# A minibinder against a PqqD family protein

Target, a PqqD family protein from Bacteroidales: MKIADGFKLREICGEYVVVPEDARLVNFNKMLSLNGTAAFLWKSVCDKEFELDTLADLLVEEYEIDRKIALSDARALLDKWIEIGVIVD

Starting binder, 75 residues: SNPPPYPAGANLFPKSPEALAYVIREYLAPYIEEQLKKLSPEEVIEFMMSNFPEKDKEVVRKATEEVIKKALARQ

Backbone model:
Amino acid sequence: MKIADGFKLREICGEYVVVPEDARLVNFNKMLSLNGTAAFLWKSVCDKEFELDTLADLLVEEYEIDRKIALSDARALLDKWIEIGVIVD
Amino acid sequence: SNPPPYPAGANLFPKSPEALAYVIREYLAPYIEEQLKKLSPEEVIEFMMSNFPEKDKEVVRKATEEVIKKALARQ
């Protein structure tokens, strides 16, 4: 899977916000603000093919946490990215 | 490295009023202008406010009004 074209991460007033480049992509029920850790993951996998394990491995490597915890947290974040429609096959 | 604090998190909207207002003015202006083609200014403001939590509605109102004023001034 990969992040769809037309969505860019912007740092706005100290926050990371995923903004659509096209008004046709606007969906108020699925606007997304990322914290620093989620932004790190987004930047690491933007413009790349990736999978759930990619996100989990990045978290384990960067934070030295239990992989089971990293998988759970990566799943929750990825589910939000899919829900807002920024992930493509 | 010196990573950001764990855990990873995402929110439905920008957390700060300043960030939300900036997003509306700079990234949602084309969307608001498109809605003005079929809705009155008052209808557009009400629709925008309805999409956000109560705590954000005043910020959304003000930022949307600013976009509408600018758009109408160009006509």

The binder's proline-rich N-terminus lies against the target's helices near T37, Y63 and D73. It continues as a short strand that pairs with the target's backbone around S33. The binder's helices then cover a largely nonpolar patch, including target I12, V19, V26 and F28, with target K8 and R10 at its edge.

Every structure and outcome here is a computed prediction, with no laboratory measurement behind it. Each trial mutates the best binder so far, called the baseline, and is compared with it.

## Trial 1: Y6L, G9S, A10F, N51R

This combination underperforms the starting design in silico. No reliable pose emerges, so the cause is uncertain. One possible cost is the binder's Y6, which lies against target L59, Y63 and I65 and hydrogen-bonds to target D73, a bond leucine's side chain cannot make.

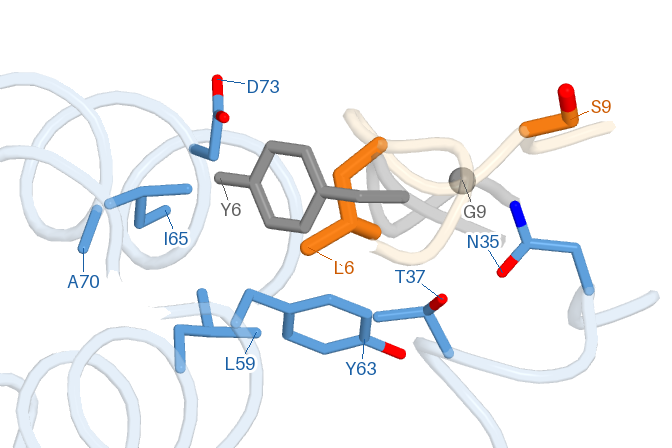
Y6L and G9S laid onto the earlier pose near target N35, Y63 and D73, with old side chains gray, new ones orange and target residues blue. Throughout, dashed lines are the polar contacts of just the one model drawn; the text counts only contacts that most of the models share.

## Trial 2: A8D, G9W, A19E

The variant underperforms by a wide margin and cannot be placed with confidence. The binder's A8 rests on target T37 and A38, where burying a charge could be costly, though the other mutations may also contribute.

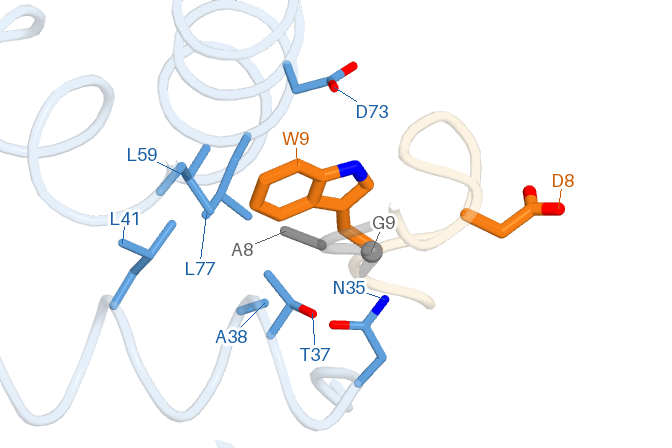
G9W and A8D near target N35, T37 and A38.

## Trial 3: A10L, F13W, E18K, A19E

These mutations underperform badly. The first two enlarge binder residues lying against target K80 and M31, and the others alter the first helix's charges. Without a dependable pose, the effects cannot be separated.

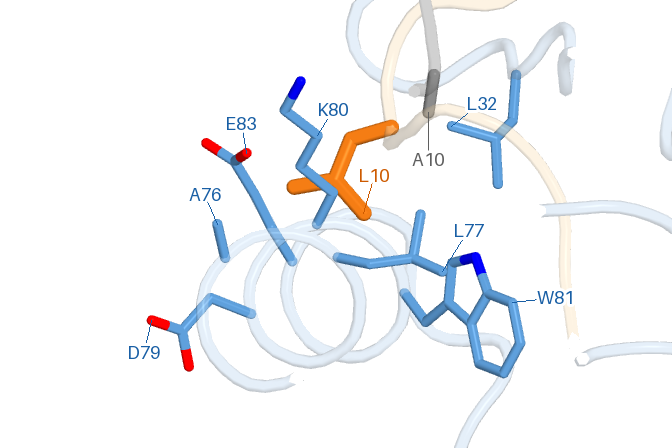
A10L laid onto the earlier pose near target L77, K80 and W81.

## Trial 4: P3R, Y22N, L28F, F47L

This set underperforms, and its placement is unresolved. It replaces binder side chains that touch target Y63, I12, V26 and F28, leaving several possible causes.

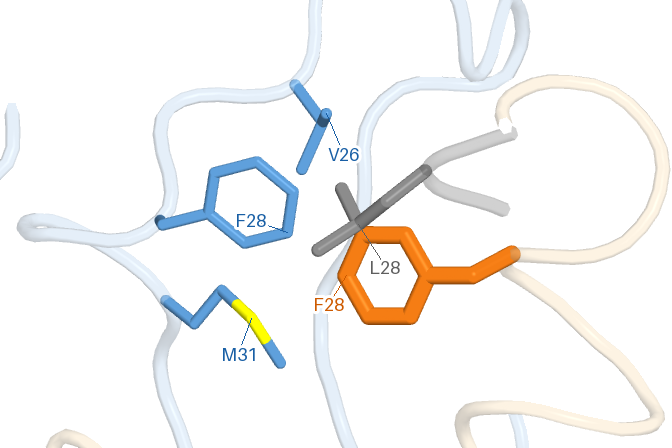
L28F near target V26, F28 and M31.

## Trial 5: P4D, S16T, Y22M

The variant holds level with the baseline and is not kept. In the binder, T16 preserves serine's hydrogen bonds to target E15, and M22 still covers target I12, but D4 only grazes the target. Losses may be offset by new contacts, such as binder V23 with target I12.

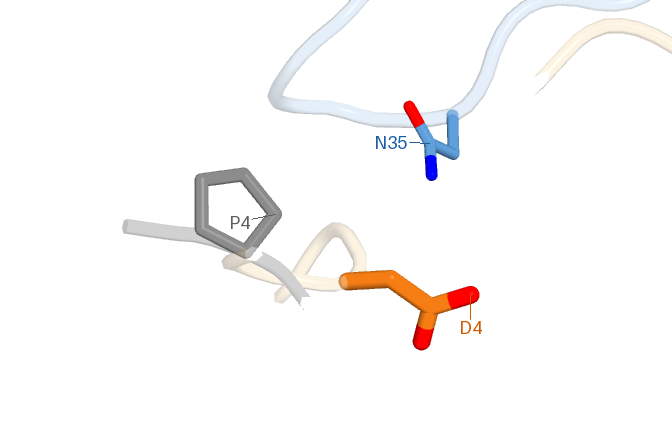
P4D near target N35, with the old binder laid onto the new pose.

## Trial 6: P7E, G9M, P14T

Together these underperform in silico, with no trustworthy pose to explain why. Removing two prolines may loosen the loops that meet target N35 and V17.

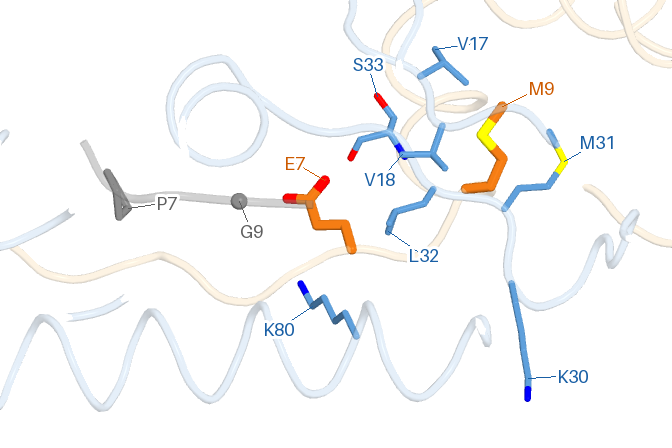
G9M and P7E laid onto the earlier pose, with target M31, S33 and K80.

## Trial 7: P14I

This single mutation outperforms the starting design and becomes the baseline. Where proline touches target V17, isoleucine reaches M31 too, and the binder's F13 gains a backbone hydrogen bond to target M31. Better nonpolar coverage and the new bond plausibly outweigh the hydrogen bonds lost to target L32 and E15.

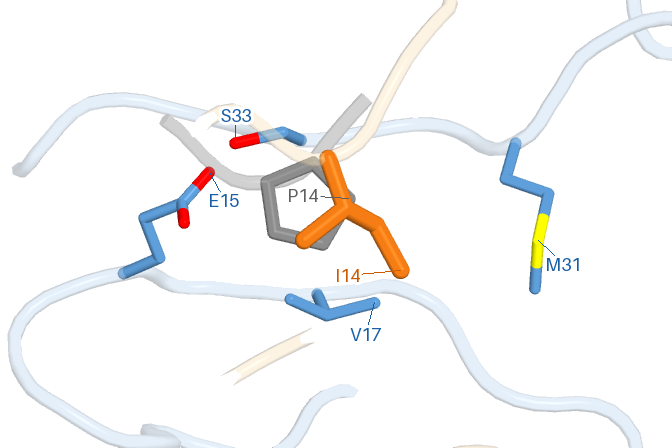
P14I beside target V17 and M31.

## Trial 8: G9Q, F13H, I14P

The trio outperforms the baseline and is carried forward. Binder Q9 keeps glycine's backbone bonds to target N35 and also lies against that residue. Binder H13 hydrogen-bonds to the backbone of target F28, which a phenylalanine ring cannot do. The restored proline now touches both target V17 and M31, so that coverage does not require isoleucine. No one mutation can be given the credit.

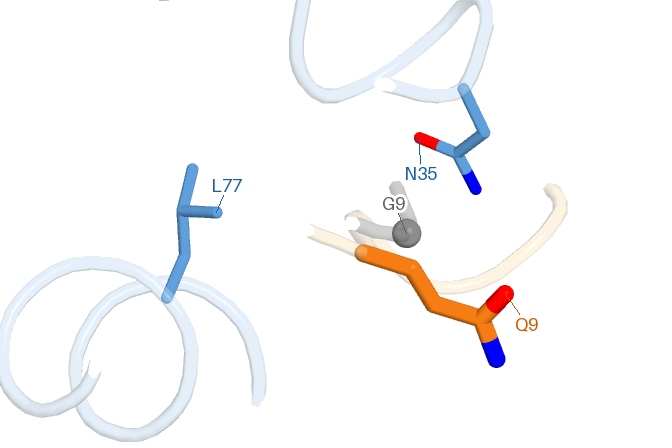
G9Q beside target N35 and L77.

## Trial 9: Y6K, P14F, L28Y

Here the variant underperforms severely. The binder's new Y28 spreads beyond target V26 and F28 to P20 and M31, but binder H13 loses its hydrogen bonds to target F28 and M31. The larger rings at binder positions 14 and 28 may displace it.

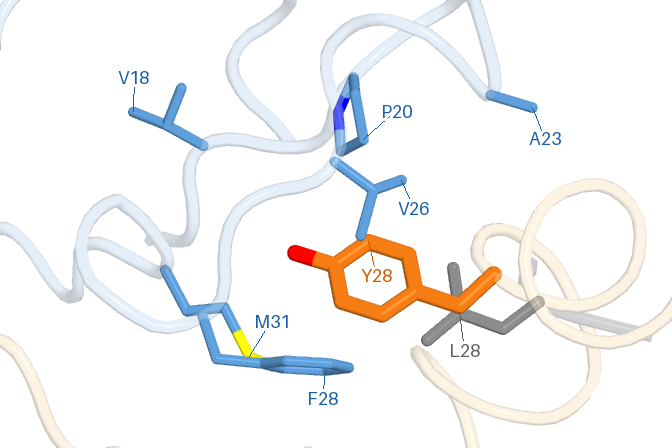
L28Y among target P20, V26, F28 and M31.

## Trial 10: Q9S, L28N, F52M

These changes underperform by a large margin. Binder S9 adds a hydrogen bond to target N35, but N28 leaves target V26, and M52 gives up the contact with target F28. Binder H13 also loses its bond to that residue's backbone. Thinner nonpolar cover over this loop is a plausible cause.

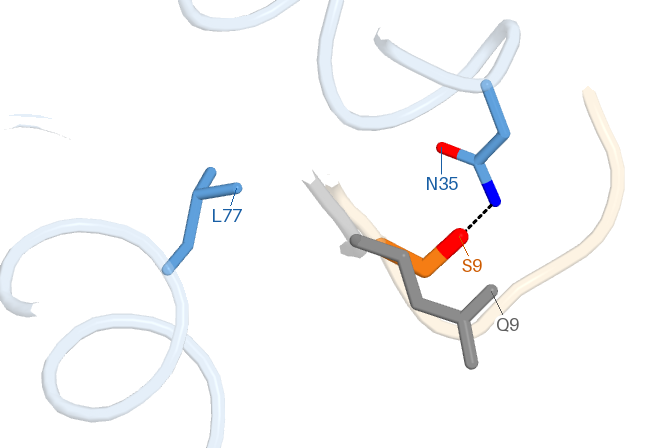
Q9S beside target N35 and L77.

## Trial 11: N11V, Y27E, F47E, K62E

This variant outperforms in silico and becomes the baseline. Binder E27 trades tyrosine's hydrogen bond to target R10 for salt bridges with both K8 and R10, a natural charge match. Binder V11 keeps the backbone pairing with target S33, and valine generally suits strands. Binder E47 and E62 make no lasting target contact. The salt bridges are an attractive explanation, but their effect is not isolated.

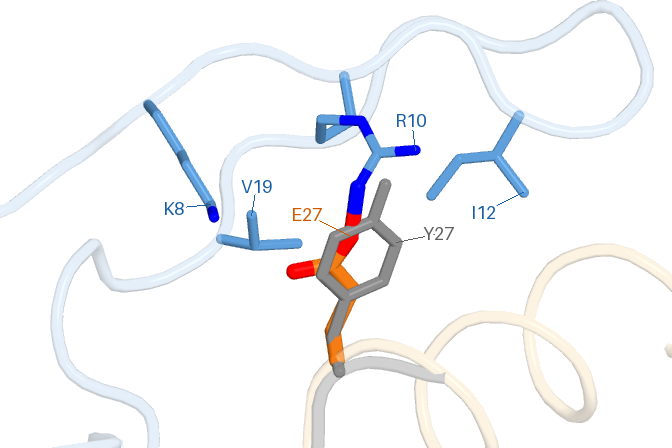
Y27E near target K8, R10, I12 and V19.

## Trial 12: P7Q, V11S, N51F

The combination underperforms, although the three binder positions keep their contacts with target N35, S33 and F28. The contacts explain little; losing proline's rigidity and valine's strand preference may matter.

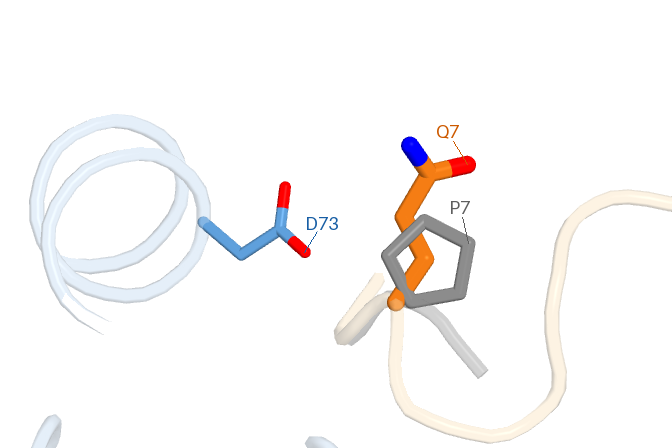
P7Q near target D73.

## Trial 13: Y6F, A8I, Q9L, E18D

This group underperforms sharply. Lacking the hydroxyl, binder F6 loses the hydrogen bond to target D73, and it also leaves Y63 and I65. Binder I8 reaches further, to target L59 and D73, and may crowd its neighbor. Binder L9 and D18 keep the earlier contacts.

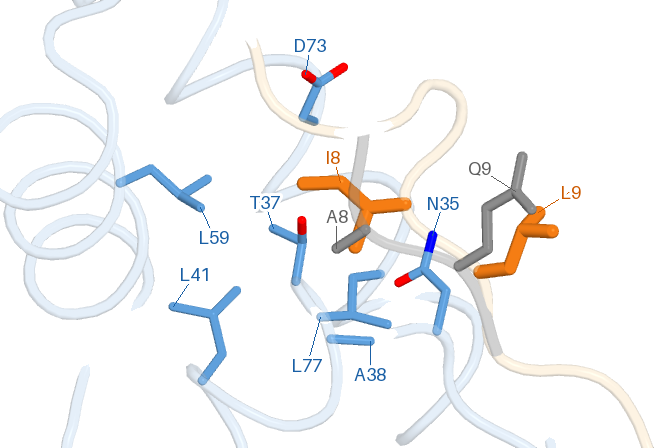
A8I and Q9L near target N35, A38, L59 and D73.

## Trial 14: P4E, L12M, H13G, K15A

The result heavily underperforms the baseline. Binder G13 cannot make histidine's bond to the backbone of target F28, while E4 and A15 give up packing against target Y63 and E15. New contacts, including binder M12 with target I84, apparently do not compensate.

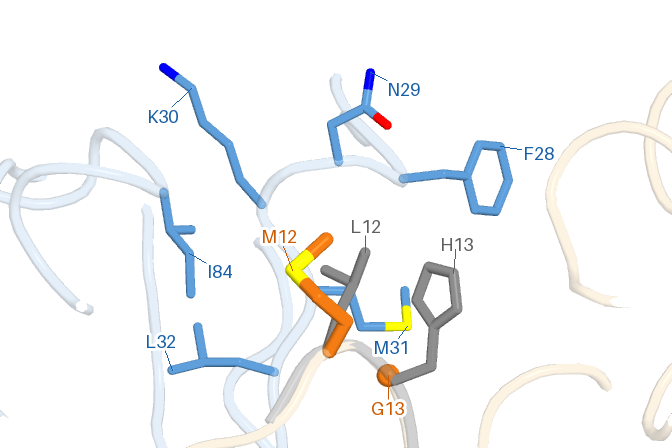
L12M and H13G near target F28, N29, M31 and I84.

## Trial 15: A8S

This small change underperforms in silico. Serine gains hydrogen bonds to target D73 and stays against A38 and L77, but loses T37. The largely nonpolar niche seems to suit a methyl group better: a hydroxyl must shed water to enter, and new hydrogen bonds need not repay that cost.

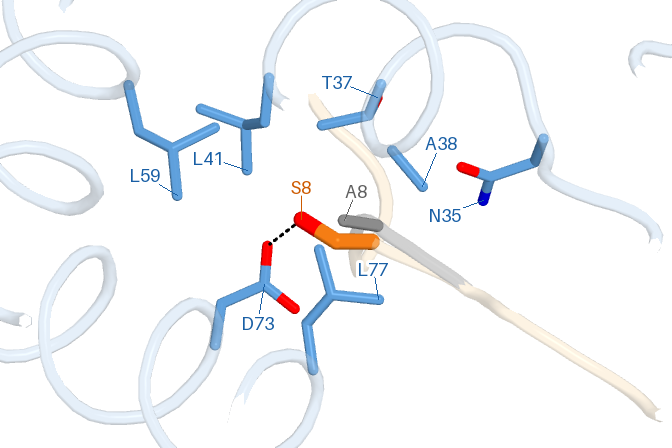
A8S among target T37, A38, D73 and L77.

## Trial 16: P14Q, E18D, N51Y

The variant underperforms greatly and has no credible pose. Flexible, polar glutamine may be a poor match for target V17 and M31, but the accompanying changes beside target C13 and F28 leave the cause open.

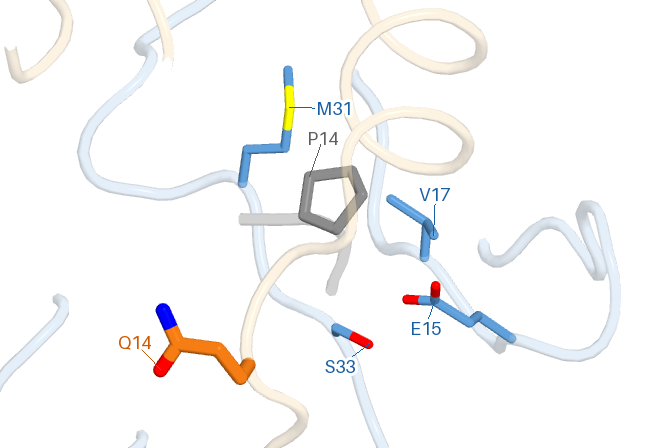
P14Q laid onto the earlier pose near target V17 and M31.

## Trial 17: L12F

On its own, this mutation underperforms by a wide margin. The binder's leucine rests against target N29, whereas phenylalanine contacts target I84 instead, and binder V23 loses target M31. Shape appears to matter more here than nonpolar bulk.

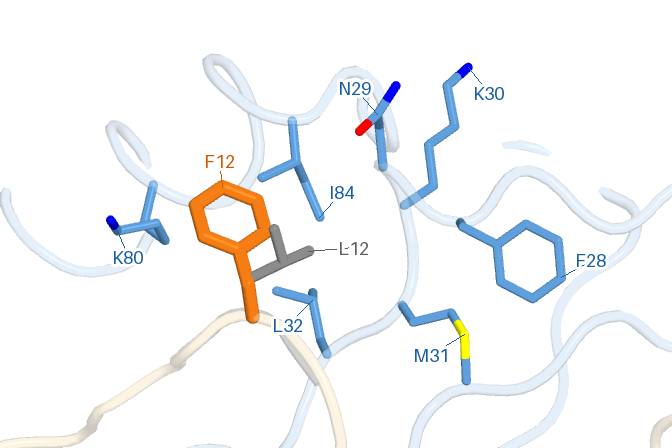
L12F near target N29 and I84.

## Trial 18: P5S, H13F, E27Y

These mutations strongly underperform the baseline. The two reversions remove the hydrogen bond to target F28 and the salt bridges to target K8 and R10. The restored rings add packing, and binder S5 gains contacts with target N35, but these seem a poor exchange.

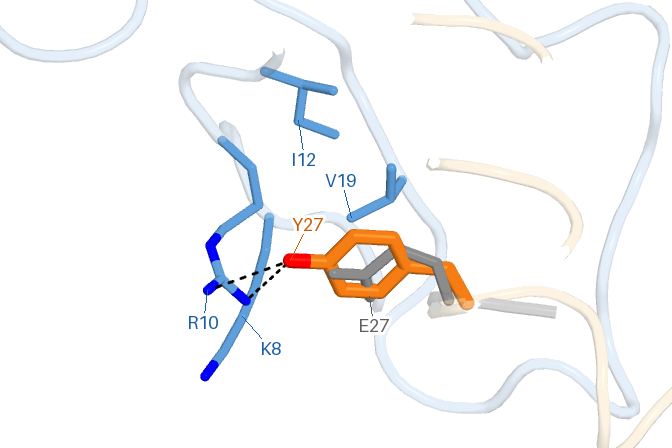
E27Y near target K8, R10, I12 and V19.

## Trial 19: L12Q, L28V, Y31W

In silico, this set underperforms substantially. Binder Q12 hydrogen-bonds to the backbone of target N29 and, like methionine and phenylalanine, reaches target I84. Meanwhile binder V28 loses target V26 and W31 loses target R24, so a poorer fit along that loop may contribute.

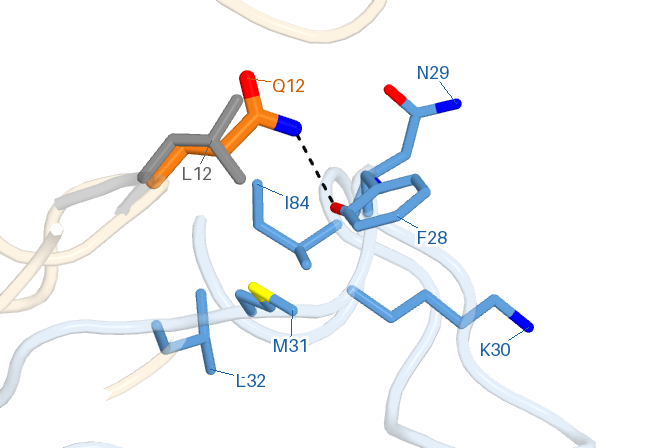
L12Q near target N29 and I84.

## The final design

The best design comes from trial 11. It carries G9Q, N11V, F13H, Y27E, F47E and K62E, and far outperforms the start in silico, with a confidently predicted interface.

Final sequence: SNPPPYPAQAVLHPKSPEALAYVIREELAPYIEEQLKKLSPEEVIEEMMSNFPEKDKEVVREATEEVIKKALARQ

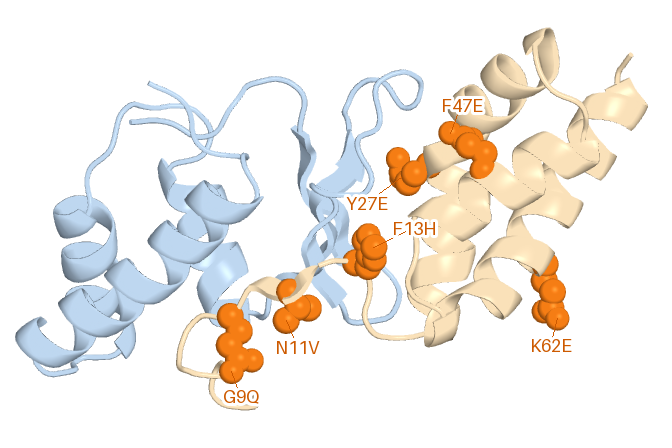
The final complex, with the target pale blue, the binder pale orange and side chains that differ from the start as orange spheres.

## What this target wants

The predictions favor an extended binder segment whose backbone pairs with target N35, S33 and M31. Beside it, they favor tyrosine at binder position 6, for target Y63, I65 and D73, and small, nonpolar alanine at 8. Leucine is preferred at 12, and position 14 suits a compact nonpolar residue, proline or isoleucine, against target V17 and M31.

The best model also has glutamine at binder position 9 against target N35, histidine at 13 for the backbone of target F28, and glutamate at 27 for target K8 and R10. Binder L28, Y31, M48 and F52 supply nonpolar cover around target V26 and F28. Support for these choices is less direct, since none was changed alone.

The clearest changes to avoid are serine at binder position 8 and phenylalanine at 12. Variants that strip the cover from target V26 or break the H13 bond also fare poorly. Throughout, the predictions favor matched shape and charge over simply adding contacts.